Interviewer: The target is a DUF6957 domain-containing protein from Pseudomonas, with this sequence: MAVTLDEVTEFLYGGGEVVHGWADDRGELVQAAEQRFPGKAFCLVKRWIIVEIPANEVEPLPDGIAPMIVLAHEVIYDSRGRFVPGCWVRSTYAISHEHPWIFETRNTVYLLIGDGYKKQASLEMVLSFRP

The starting binder is a nanobody: DVQLVESGGGLVQPGGSLRLSCAASGFTSRIDVVGWFRQAPGKEREFIGAIFMGGIPLYYADSEQGRFTISRDNSKNTLYLQMNSLRPEDTAVYYCAKLSRRSTTITSASSVEYWGQGTLVTVSS

This is the structural model for those sequences.
């Protein structure tokens, strides 16, 4: 493992650039997401980190896909039952991030509850977290 | 007063599965890290994988080729090592261990702060 335990710990549990997610009624956010992305799976998460991976560390991506993921310590609710409430989740690459609280990937809209962070991390760091 | 107690070892036939448990107490922080190691007869202790007490798995050794999974019970401080497709060479004493947060190398037994007592796994016909 090329990254150290201290580096991984600081990435997961340390501070950083604060990003303010959704702070109001969760039902309102879900309703808005369902209208904007009809039929698409959604996942409410908290204690999340938006992770930017340097472009030179990834293969060239198709148009509209960014080398950016969301990692969350806690799933609140997943509309398709794929992720158990209380568990962690790591997304695939983003196709849109319209507001701080709506993070869209190919198959899932992540709805970001409360405050989180925005961090840069190497691809190697991201890949050290294995399901 | 960290305590780590492994259980679930026993005799299993090749190709079988076994789930080891680690009852972990005395941990106060989600950033604490617990690893699984094993020691075959005449060999040094070998790293298998690690998990944060906060629930995020960190790393697995390549030697098991995806046959082992580390997990944590969300409702209690119990950690698991699920072992599938077991082979005679998996015969060893299996340990859970608290890793030092100051270590630069988590795959080495020298990074361990506290060891459990171990549980024996025997894979034989």
């Amino acid at each position: 493992m090329a990254v150290t335990l201290d580096e991984v710990t600081e990435f997961l549990y340390g501070g950083g650039e604060v990003v303010h997610g959704w702070a109001d009624d969760r039902g309102e956010l879900v309703q808005a997401a369902e209208q904007r992305f009809p039929g698409k799976a959604f996942c409410l998460v908290k204690r999340w980190i938006i992770v930017e991976i340097p472009a030179n560390e990834v293969e060239p991506l198709p148009d509209g896909i960014a080398p950016m993921i969301v990692l969350a310590h806690e799933v609140i609710y997943d509309s398709r039952g794929r992720f158990v409430p209380g568990c962690w989740v790591r997304s695939t690459y983003a196709i849109s991030h319209e507001h701080p609280w709506i993070f869209e990937t190919r198959n899932t809209v992540y709805l970001l509850i409360g405050d989180g962070y925005k961090k840069q991390a190497s691809l190697e760091m991201v890949l050290s977290f294995r399901p | 007063d960290v305590q780590l107690v492994e259980s679930g070892g026993g005799l299993v036939q090749p190709g079988g599965s076994l789930r080891l448990s680690c009852a972990a107490s005395g941990f106060t922080s989600r950033i604490d890290v617990v690893g699984w190691f094993r020691q075959a007869p005449g060999k040094e202790r070998e790293f298998i994988g690690a998990i944060f007490m906060g629930g995020i798995p960190l790393y697995y050794a390549d030697s098991e080729q995806g046959r082992f999974t580390i997990s944590r019970d969300n409702s209690k401080n119990t950690l698991y090592l699920q072992m599938n497709s077991l082979r005679p060479e998996d015969t060893a004493v299996y340990y859970c261990a608290k890793l030092s947060r100051r270590s630069t190398t988590i795959t080495s037994a020298s990074s361990v702060e506290y060891w459990g007592q171990g549980t024996l796994v025997t894979v034989s016909s």

Where do they meet?

Designer: The site centres on a target helix carrying Leu5, Val8, Thr9, Leu12 and Tyr13, with Trp88, Phe129 and Arg130 nearby. The nanobody covers this largely hydrophobic surface with its binding loops, CDR1, CDR2 and CDR3. Numbering is sequential along each chain. All structures and changes in binding here are computed, not measured.

Interviewer: The starting design is the parent sequence until a variant beats it. What does the substitution Gly54Lys do?

Designer: Gly54, in CDR2, just grazes the target's Tyr13. With lysine, computed binding goes down sharply, and the nanobody cannot be placed reliably. There may be no room for a long, charged side chain, or the loop may need glycine's flexibility.

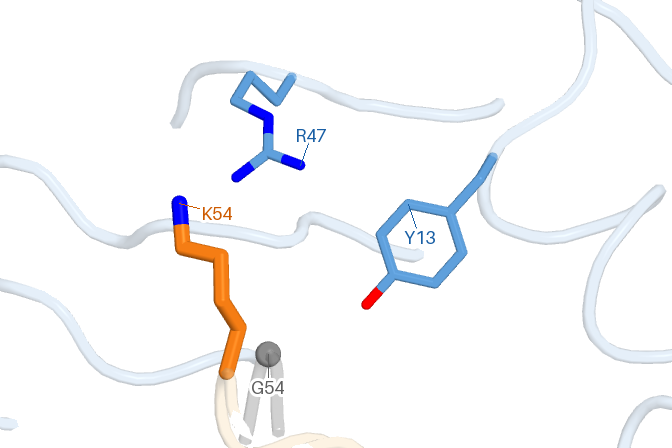
Gly54Lys near Tyr13 and Arg47, with the old residue in gray, the new one in orange and target residues in blue. Here and below, any dashes link polar atoms that lie close in one sampled model; only those that persist from model to model count as bonds in the text.

Interviewer: And Val33Ser, in CDR1?

Designer: Val33 rests against the target's Leu5. Serine is predicted to be very damaging and leaves the binding geometry uncertain. A small hydroxyl group is probably a poor partner for leucine's hydrocarbon side chain.

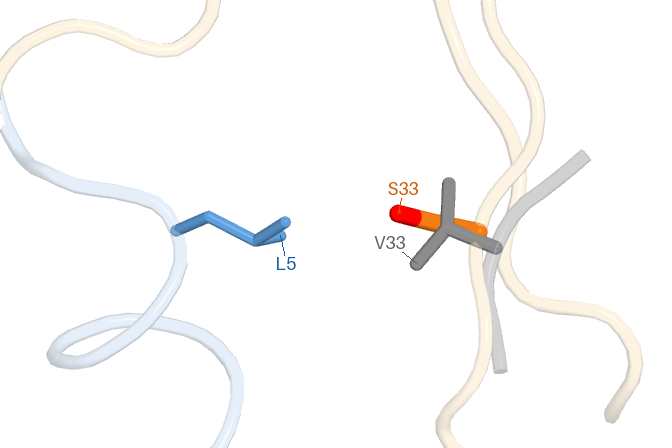
Val33Ser beside the target's Leu5.

Interviewer: What about Gly55Thr + Ile56Leu + Thr104Ser?

Designer: In CDR2, Gly55 brushes the target's Trp88, while Ile56 nestles among Leu12, Trp88 and Phe129. Thr104, in CDR3, lightly touches the target's Thr4. Computed binding falls steeply, with no dependable model of the complex. Altered branching at position 56 could spoil the fit, but this step cannot separate the three substitutions.

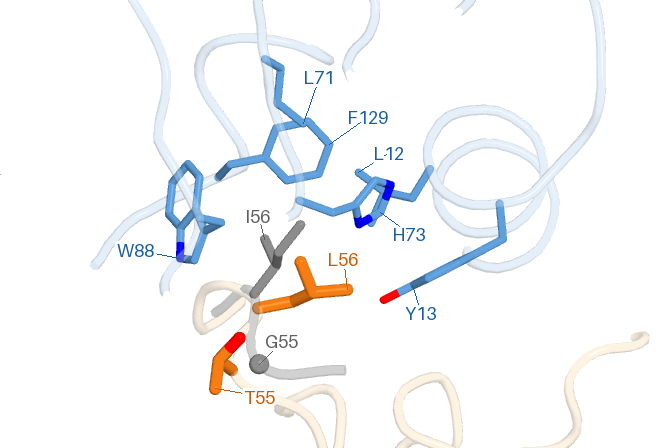
Gly55Thr + Ile56Leu among target residues including Leu12, Trp88 and Phe129.

Interviewer: How does Ile31Tyr + Tyr59Trp + Ile106Val fare?

Designer: Ile31 in CDR1 lies against the target's Thr9 and Tyr13, Tyr59 in CDR2 skims its Ser128, and Ile106 in CDR3 contacts its Leu5. The combination is predicted to be damaging, and its contacts are unclear. Two side chains grow and one shrinks, so either crowding or lost packing might contribute.

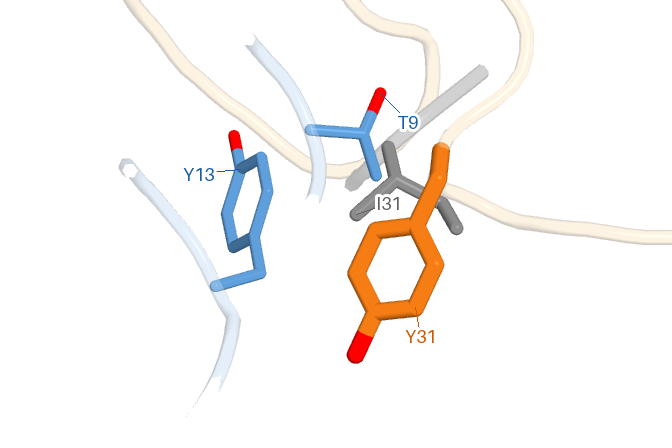
Ile31Tyr with the target's Thr9 and Tyr13.

Interviewer: What happens with Arg30Met + Pro57Phe + Arg101His?

Designer: Arg30 in CDR1 sits near another positive charge, the target's Arg47. Pro57 in CDR2 leans on the target's Trp88, and Arg101 in CDR3 just reaches its Leu5 and Asp6. Computed binding goes far down, and no trustworthy arrangement emerges. Any relief of charge repulsion seems outweighed, though no single substitution can be blamed.

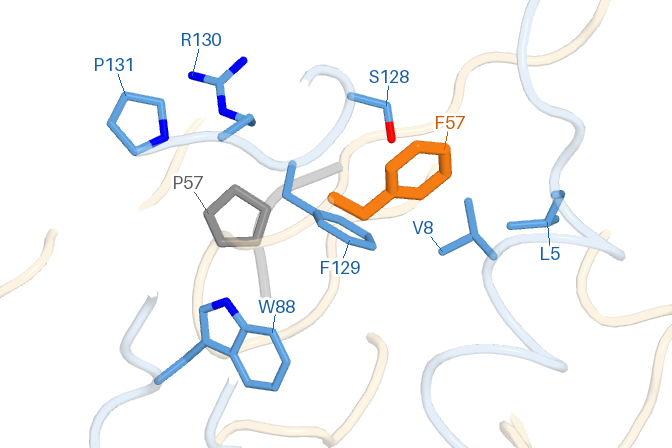
Pro57Phe with target residues including Trp88, Phe129 and Arg130.

Interviewer: And Ile31Leu on its own?

Designer: This replaces the isoleucine on the target's Thr9 and Tyr13 with its isomer. Computed binding goes down, and the nanobody's placement is in doubt. Since size and hydrophobicity hardly change, shape probably matters: isoleucine branches closer to the backbone.

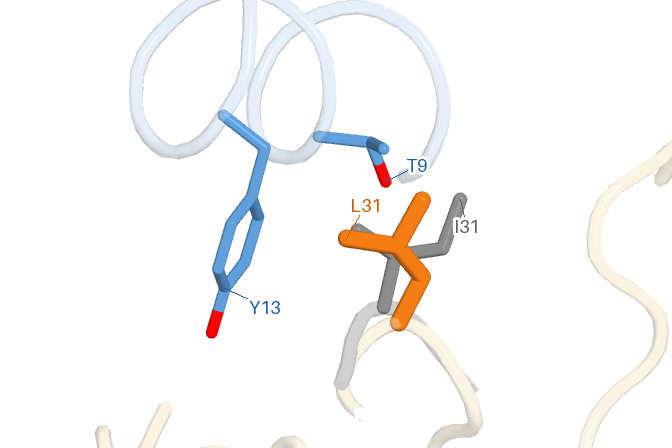
Ile31Leu next to the target's Thr9 and Tyr13.

Interviewer: What does Leu99Ile do?

Designer: Leu99, in CDR3, has no consistent contact with the target. Isoleucine is predicted to be highly advantageous, and this variant becomes the parent sequence. Ile99 itself only grazes the target's Leu5, but the binder's Arg101 now presses against that leucine, and its Asp62 forms a salt bridge with the target's Arg130. The benefit may be indirect, with the new branching settling CDR3 against the helix.

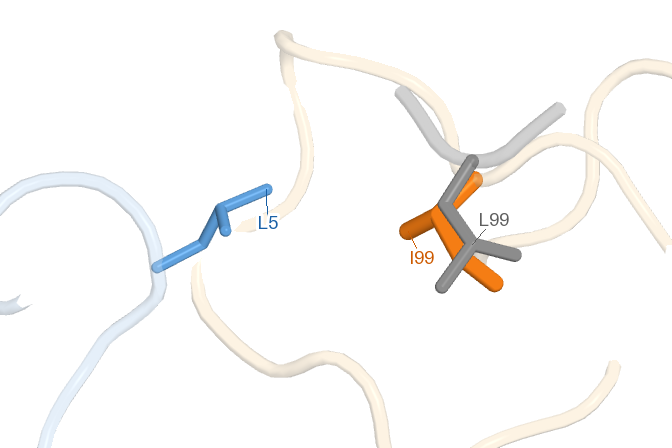
Leu99Ile near the target's Leu5.

Interviewer: How about Arg101Tyr?

Designer: In this parent sequence, Arg101 lies along the target's Leu5 and Thr9, hydrogen-bonds to Thr9 and forms a salt bridge with Asp6. Tyrosine sends computed binding far down, with no reliable bound structure. A rigid, neutral ring probably cannot reproduce arginine's flexible stem and charged, hydrogen-bonding tip.

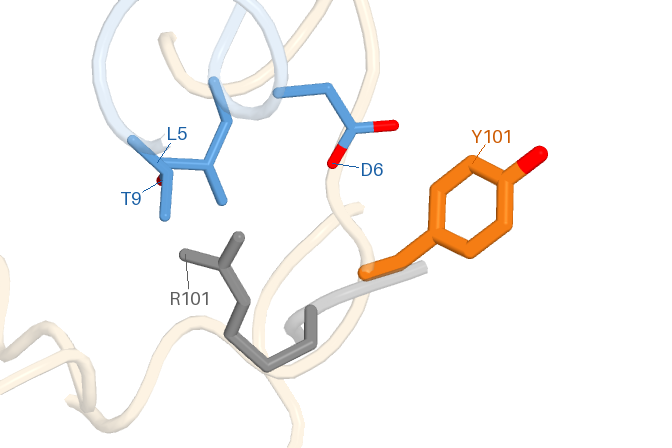
Arg101Tyr, overlaid on the parent sequence's pose, with the target's Leu5, Asp6 and Thr9.

Interviewer: And Ile31Gly?

Designer: Ile31 still covers the target's Thr9 and Tyr13. Removing its side chain is predicted to be very damaging. Glycine scarcely reaches either residue, and although the binder's Arg30 gains a backbone hydrogen bond to Tyr13, Arg101 loses its Leu5 packing, Asp6 salt bridge and Thr9 hydrogen bond. Isoleucine's shape seems to support neighbouring contacts as well as its own.

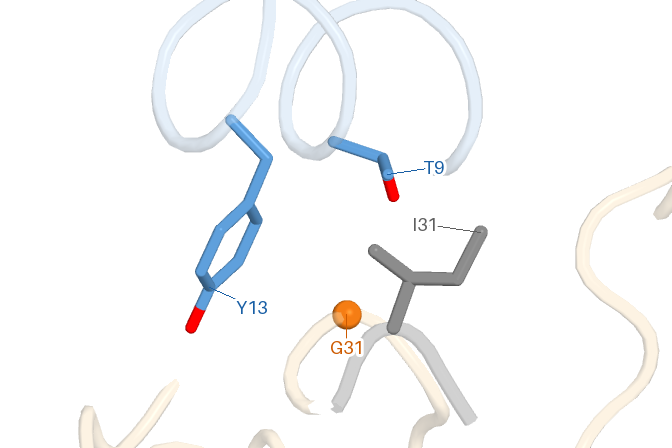
Ile31Gly facing the target's Thr9 and Tyr13.

Interviewer: What comes of Val112Ala?

Designer: Val112, in CDR3, makes no lasting target contact. Computed binding goes up, so alanine joins the parent sequence. It also stays off the target. Elsewhere, the binder's Thr104 settles against the target's Thr4, while Phe52 loses its packing with the target's Leu5 and the Asp62 salt bridge disappears. The loop may shift, but these contacts do not clearly explain the gain.

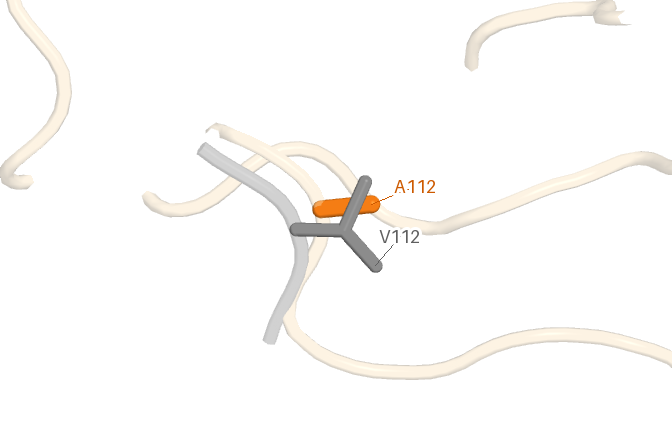
Val112Ala, with no target residue close enough to draw.

Interviewer: What about Phe52Ile, in CDR2?

Designer: Phe52 spans Val8, Thr9, Leu12 and Tyr13 on the target helix. There is a large drop in computed binding, and the complex is poorly defined. Isoleucine is hydrophobic too, but probably lacks the breadth to cover adjacent helical turns as the ring does.

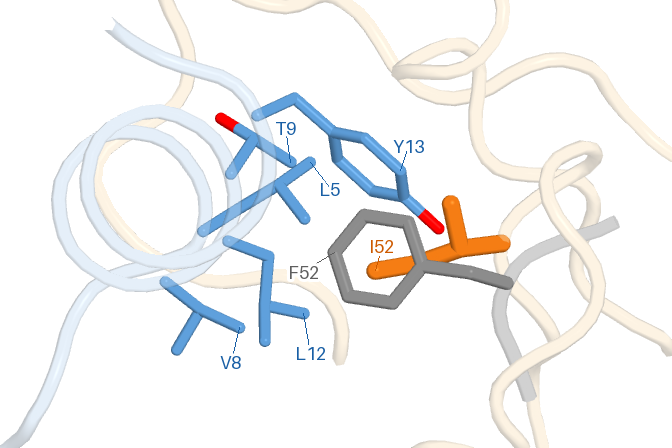
Phe52Ile with the target's Leu5, Val8, Thr9, Leu12 and Tyr13.

Interviewer: And Glu113Asp?

Designer: Glu113, in CDR3, has no stable partner on the target. Aspartate is predicted to be tolerated, with no clear gain, so the parent sequence stands. It finds no partner either, and shortening a side chain outside the interface while keeping its charge presumably changes little.

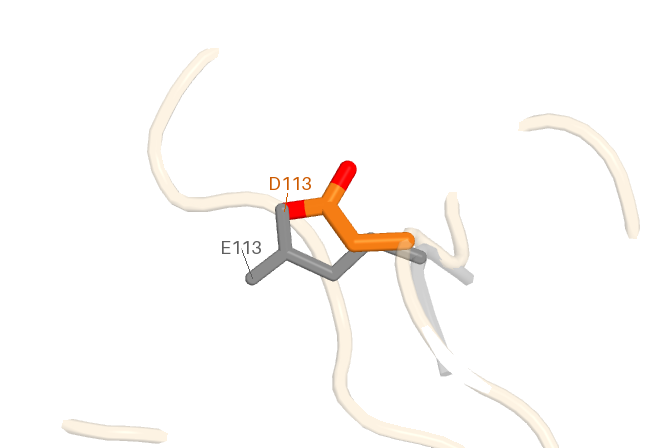
Glu113Asp, with no target residue near enough to show.

Interviewer: How does Arg30Asn + Thr105Lys + Thr107Asp fare?

Designer: Arg30 now rests on the target's Tyr13, still near Arg47, while the two CDR3 threonines make no persistent target contact. This step is predicted to be advantageous, and all three substitutions enter the parent sequence. Asn30 keeps the Tyr13 contact, Lys105 stays clear, and Asp107 brushes the target's Met1.

The binder's Leu58 and Tyr60 gain packing against the target's Ser128 and Met1, respectively. However, Tyr60 loses a hydrogen bond to the target's Val3 backbone, and Arg101 loses its salt bridge with Asp6. Removing the repulsion with Arg47 plausibly helps, but that substitution is not isolated here.

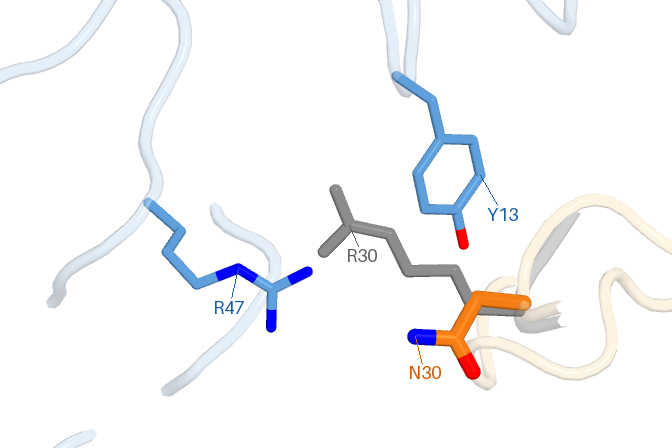
Arg30Asn near the target's Tyr13 and Arg47.

Interviewer: What does Thr104Phe do?

Designer: Thr104 sits against the target's Thr4, and its backbone hydrogen-bonds to that of Leu5. Computed binding goes down a long way. Phenylalanine only skims those residues, the hydrogen bond is gone, and the binder's Leu58 loses its packing against Ser128. The ring is probably too bulky to let the backbones meet.

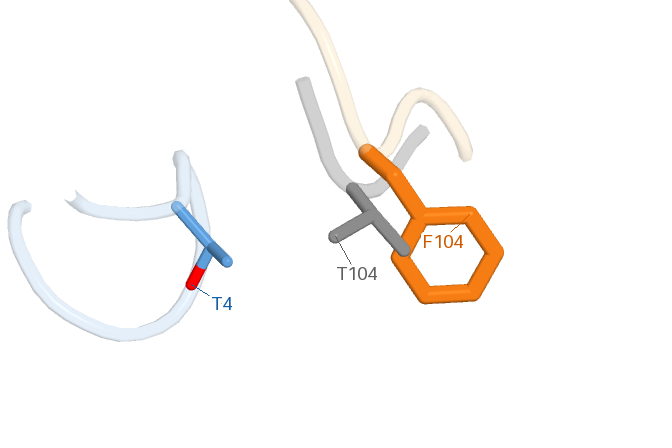
Thr104Phe beside the target's Thr4.

Interviewer: And Leu58Asn?

Designer: Leu58, in CDR2, fits against the target's Val8, Ser128 and Phe129. Asparagine is predicted to be severely damaging. It hydrogen-bonds to Ser128 but gives up leucine's packing, while the binder's Phe52 and Tyr60 gain contact with the target's Leu5 and Val3, respectively. These additions apparently cannot repay the loss of hydrophobic cover on Val8 and Phe129.

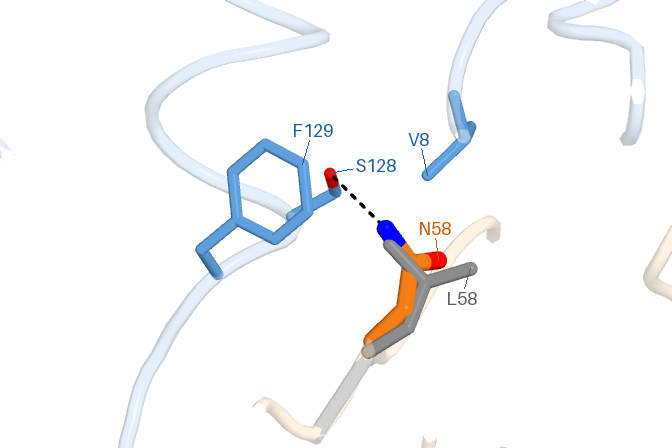
Leu58Asn with the target's Val8, Ser128 and Phe129.

Interviewer: What about Thr104Val?

Designer: Again, threonine provides the packing against the target's Thr4 and the backbone bond to Leu5. Computed binding is about level, and the parent sequence keeps threonine. Valine preserves both contacts. Elsewhere, the binder's Glu64 gains a salt bridge with the target's Arg130, and Leu58 loses its Ser128 packing. Together with the phenylalanine result, this suggests that compact shape matters more than the hydroxyl.

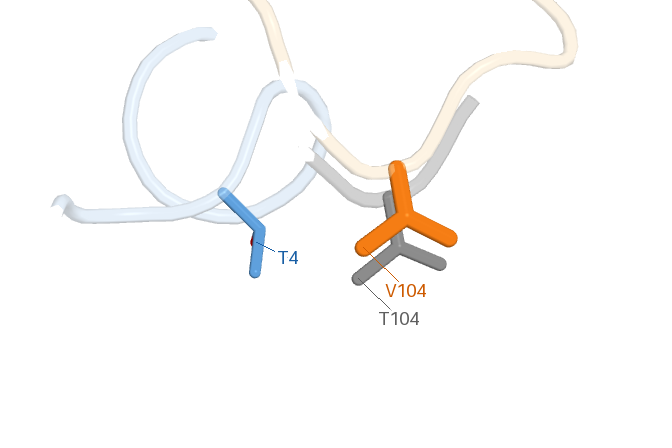
Thr104Val beside the target's Thr4.

Interviewer: What happens with Pro57Phe alone?

Designer: Pro57 lies against the target's Trp88. Computed binding drops heavily, leaving no convincing placement. Proline both restrains the backbone and sits well against aromatic rings, and phenylalanine may disrupt either role. That could also contribute to the result of the earlier combination containing it.

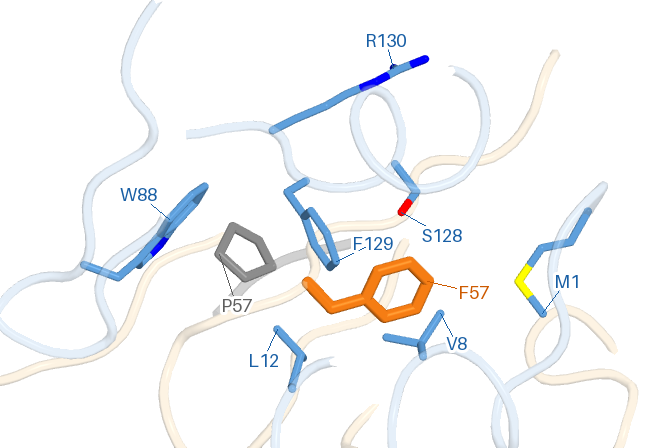
Pro57Phe amid target residues including Val8, Leu12, Trp88 and Phe129.

Interviewer: And Gly55Ile + Tyr59Thr + Asp107Phe?

Designer: Gly55 lightly touches the target's Tyr13 and Trp88, and Asp107 its Met1. Tyr59 shares a backbone hydrogen bond with the target's Ser128 and rests on Arg130. The set is predicted to be very damaging, and its contacts cannot be read with confidence. Crowding at position 55 or loss of the tyrosine ring might be responsible, but the effects are entangled.

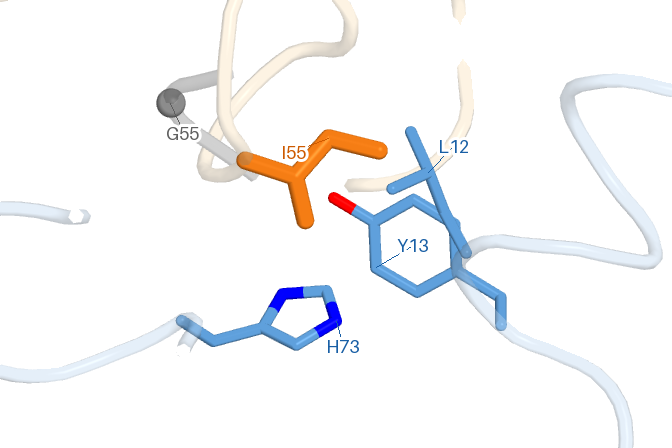
Gly55Ile, overlaid on the parent sequence's pose, with the target's Leu12, Tyr13 and His73.

Interviewer: Which design ranks highest overall?

Designer: The one carrying Arg30Asn + Leu99Ile + Thr105Lys + Thr107Asp + Val112Ala. Its computed binding is far above the starting design's, and its interface is modelled with confidence. Its sequence is: DVQLVESGGGLVQPGGSLRLSCAASGFTSNIDVVGWFRQAPGKEREFIGAIFMGGIPLYYADSEQGRFTISRDNSKNTLYLQMNSLRPEDTAVYYCAKISRRSTKIDSASSAEYWGQGTLVTVSS

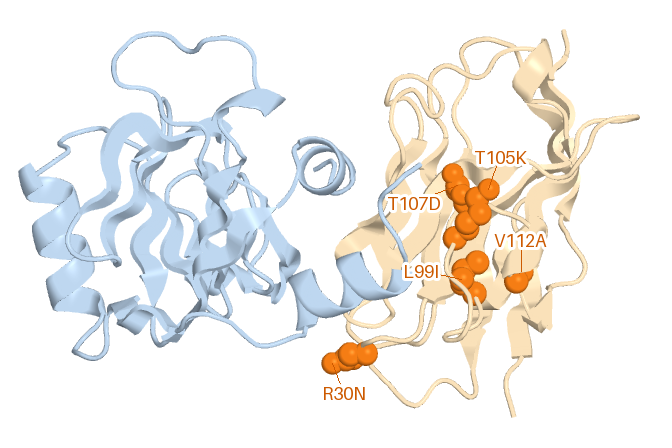
The whole final complex, with the target in pale blue, the binder in pale orange and side chains that differ from the start as orange spheres.

Interviewer: So what does this target want from a binder?

Designer: The predictions favor closely fitted hydrophobic contacts, led by CDR2. That means an aromatic ring at binder position 52 across the helix, proline at 57 against the target's Trp88, and leucine at 58 over its Val8 and Phe129. In the best design, Ile56 also fits among the target's Leu12, His73, Trp88 and Phe129, and the backbone of Tyr59 pairs with its Ser128, though neither position is varied alone.

In CDR1, they favor isoleucine at 31 on the target's Thr9 and Tyr13, valine over serine at 33, and possibly a neutral residue at 30, near its Arg47. In CDR3, they favor arginine at 101 against the target's Leu5 and Thr9, and a compact threonine or valine at 104, keeping the backbone bond to Leu5, which Ile106 also contacts. Isoleucine at 99 and alanine at 112 appear to help indirectly.

The changes to avoid, by these predictions, are lysine in place of Gly54, bulky rings at 57 or 104, tyrosine at 101, and polar side chains at 33 or 58. Even a swap between hydrophobic residues can lower computed binding at 31 or 52, where shape seems to count as much as chemistry.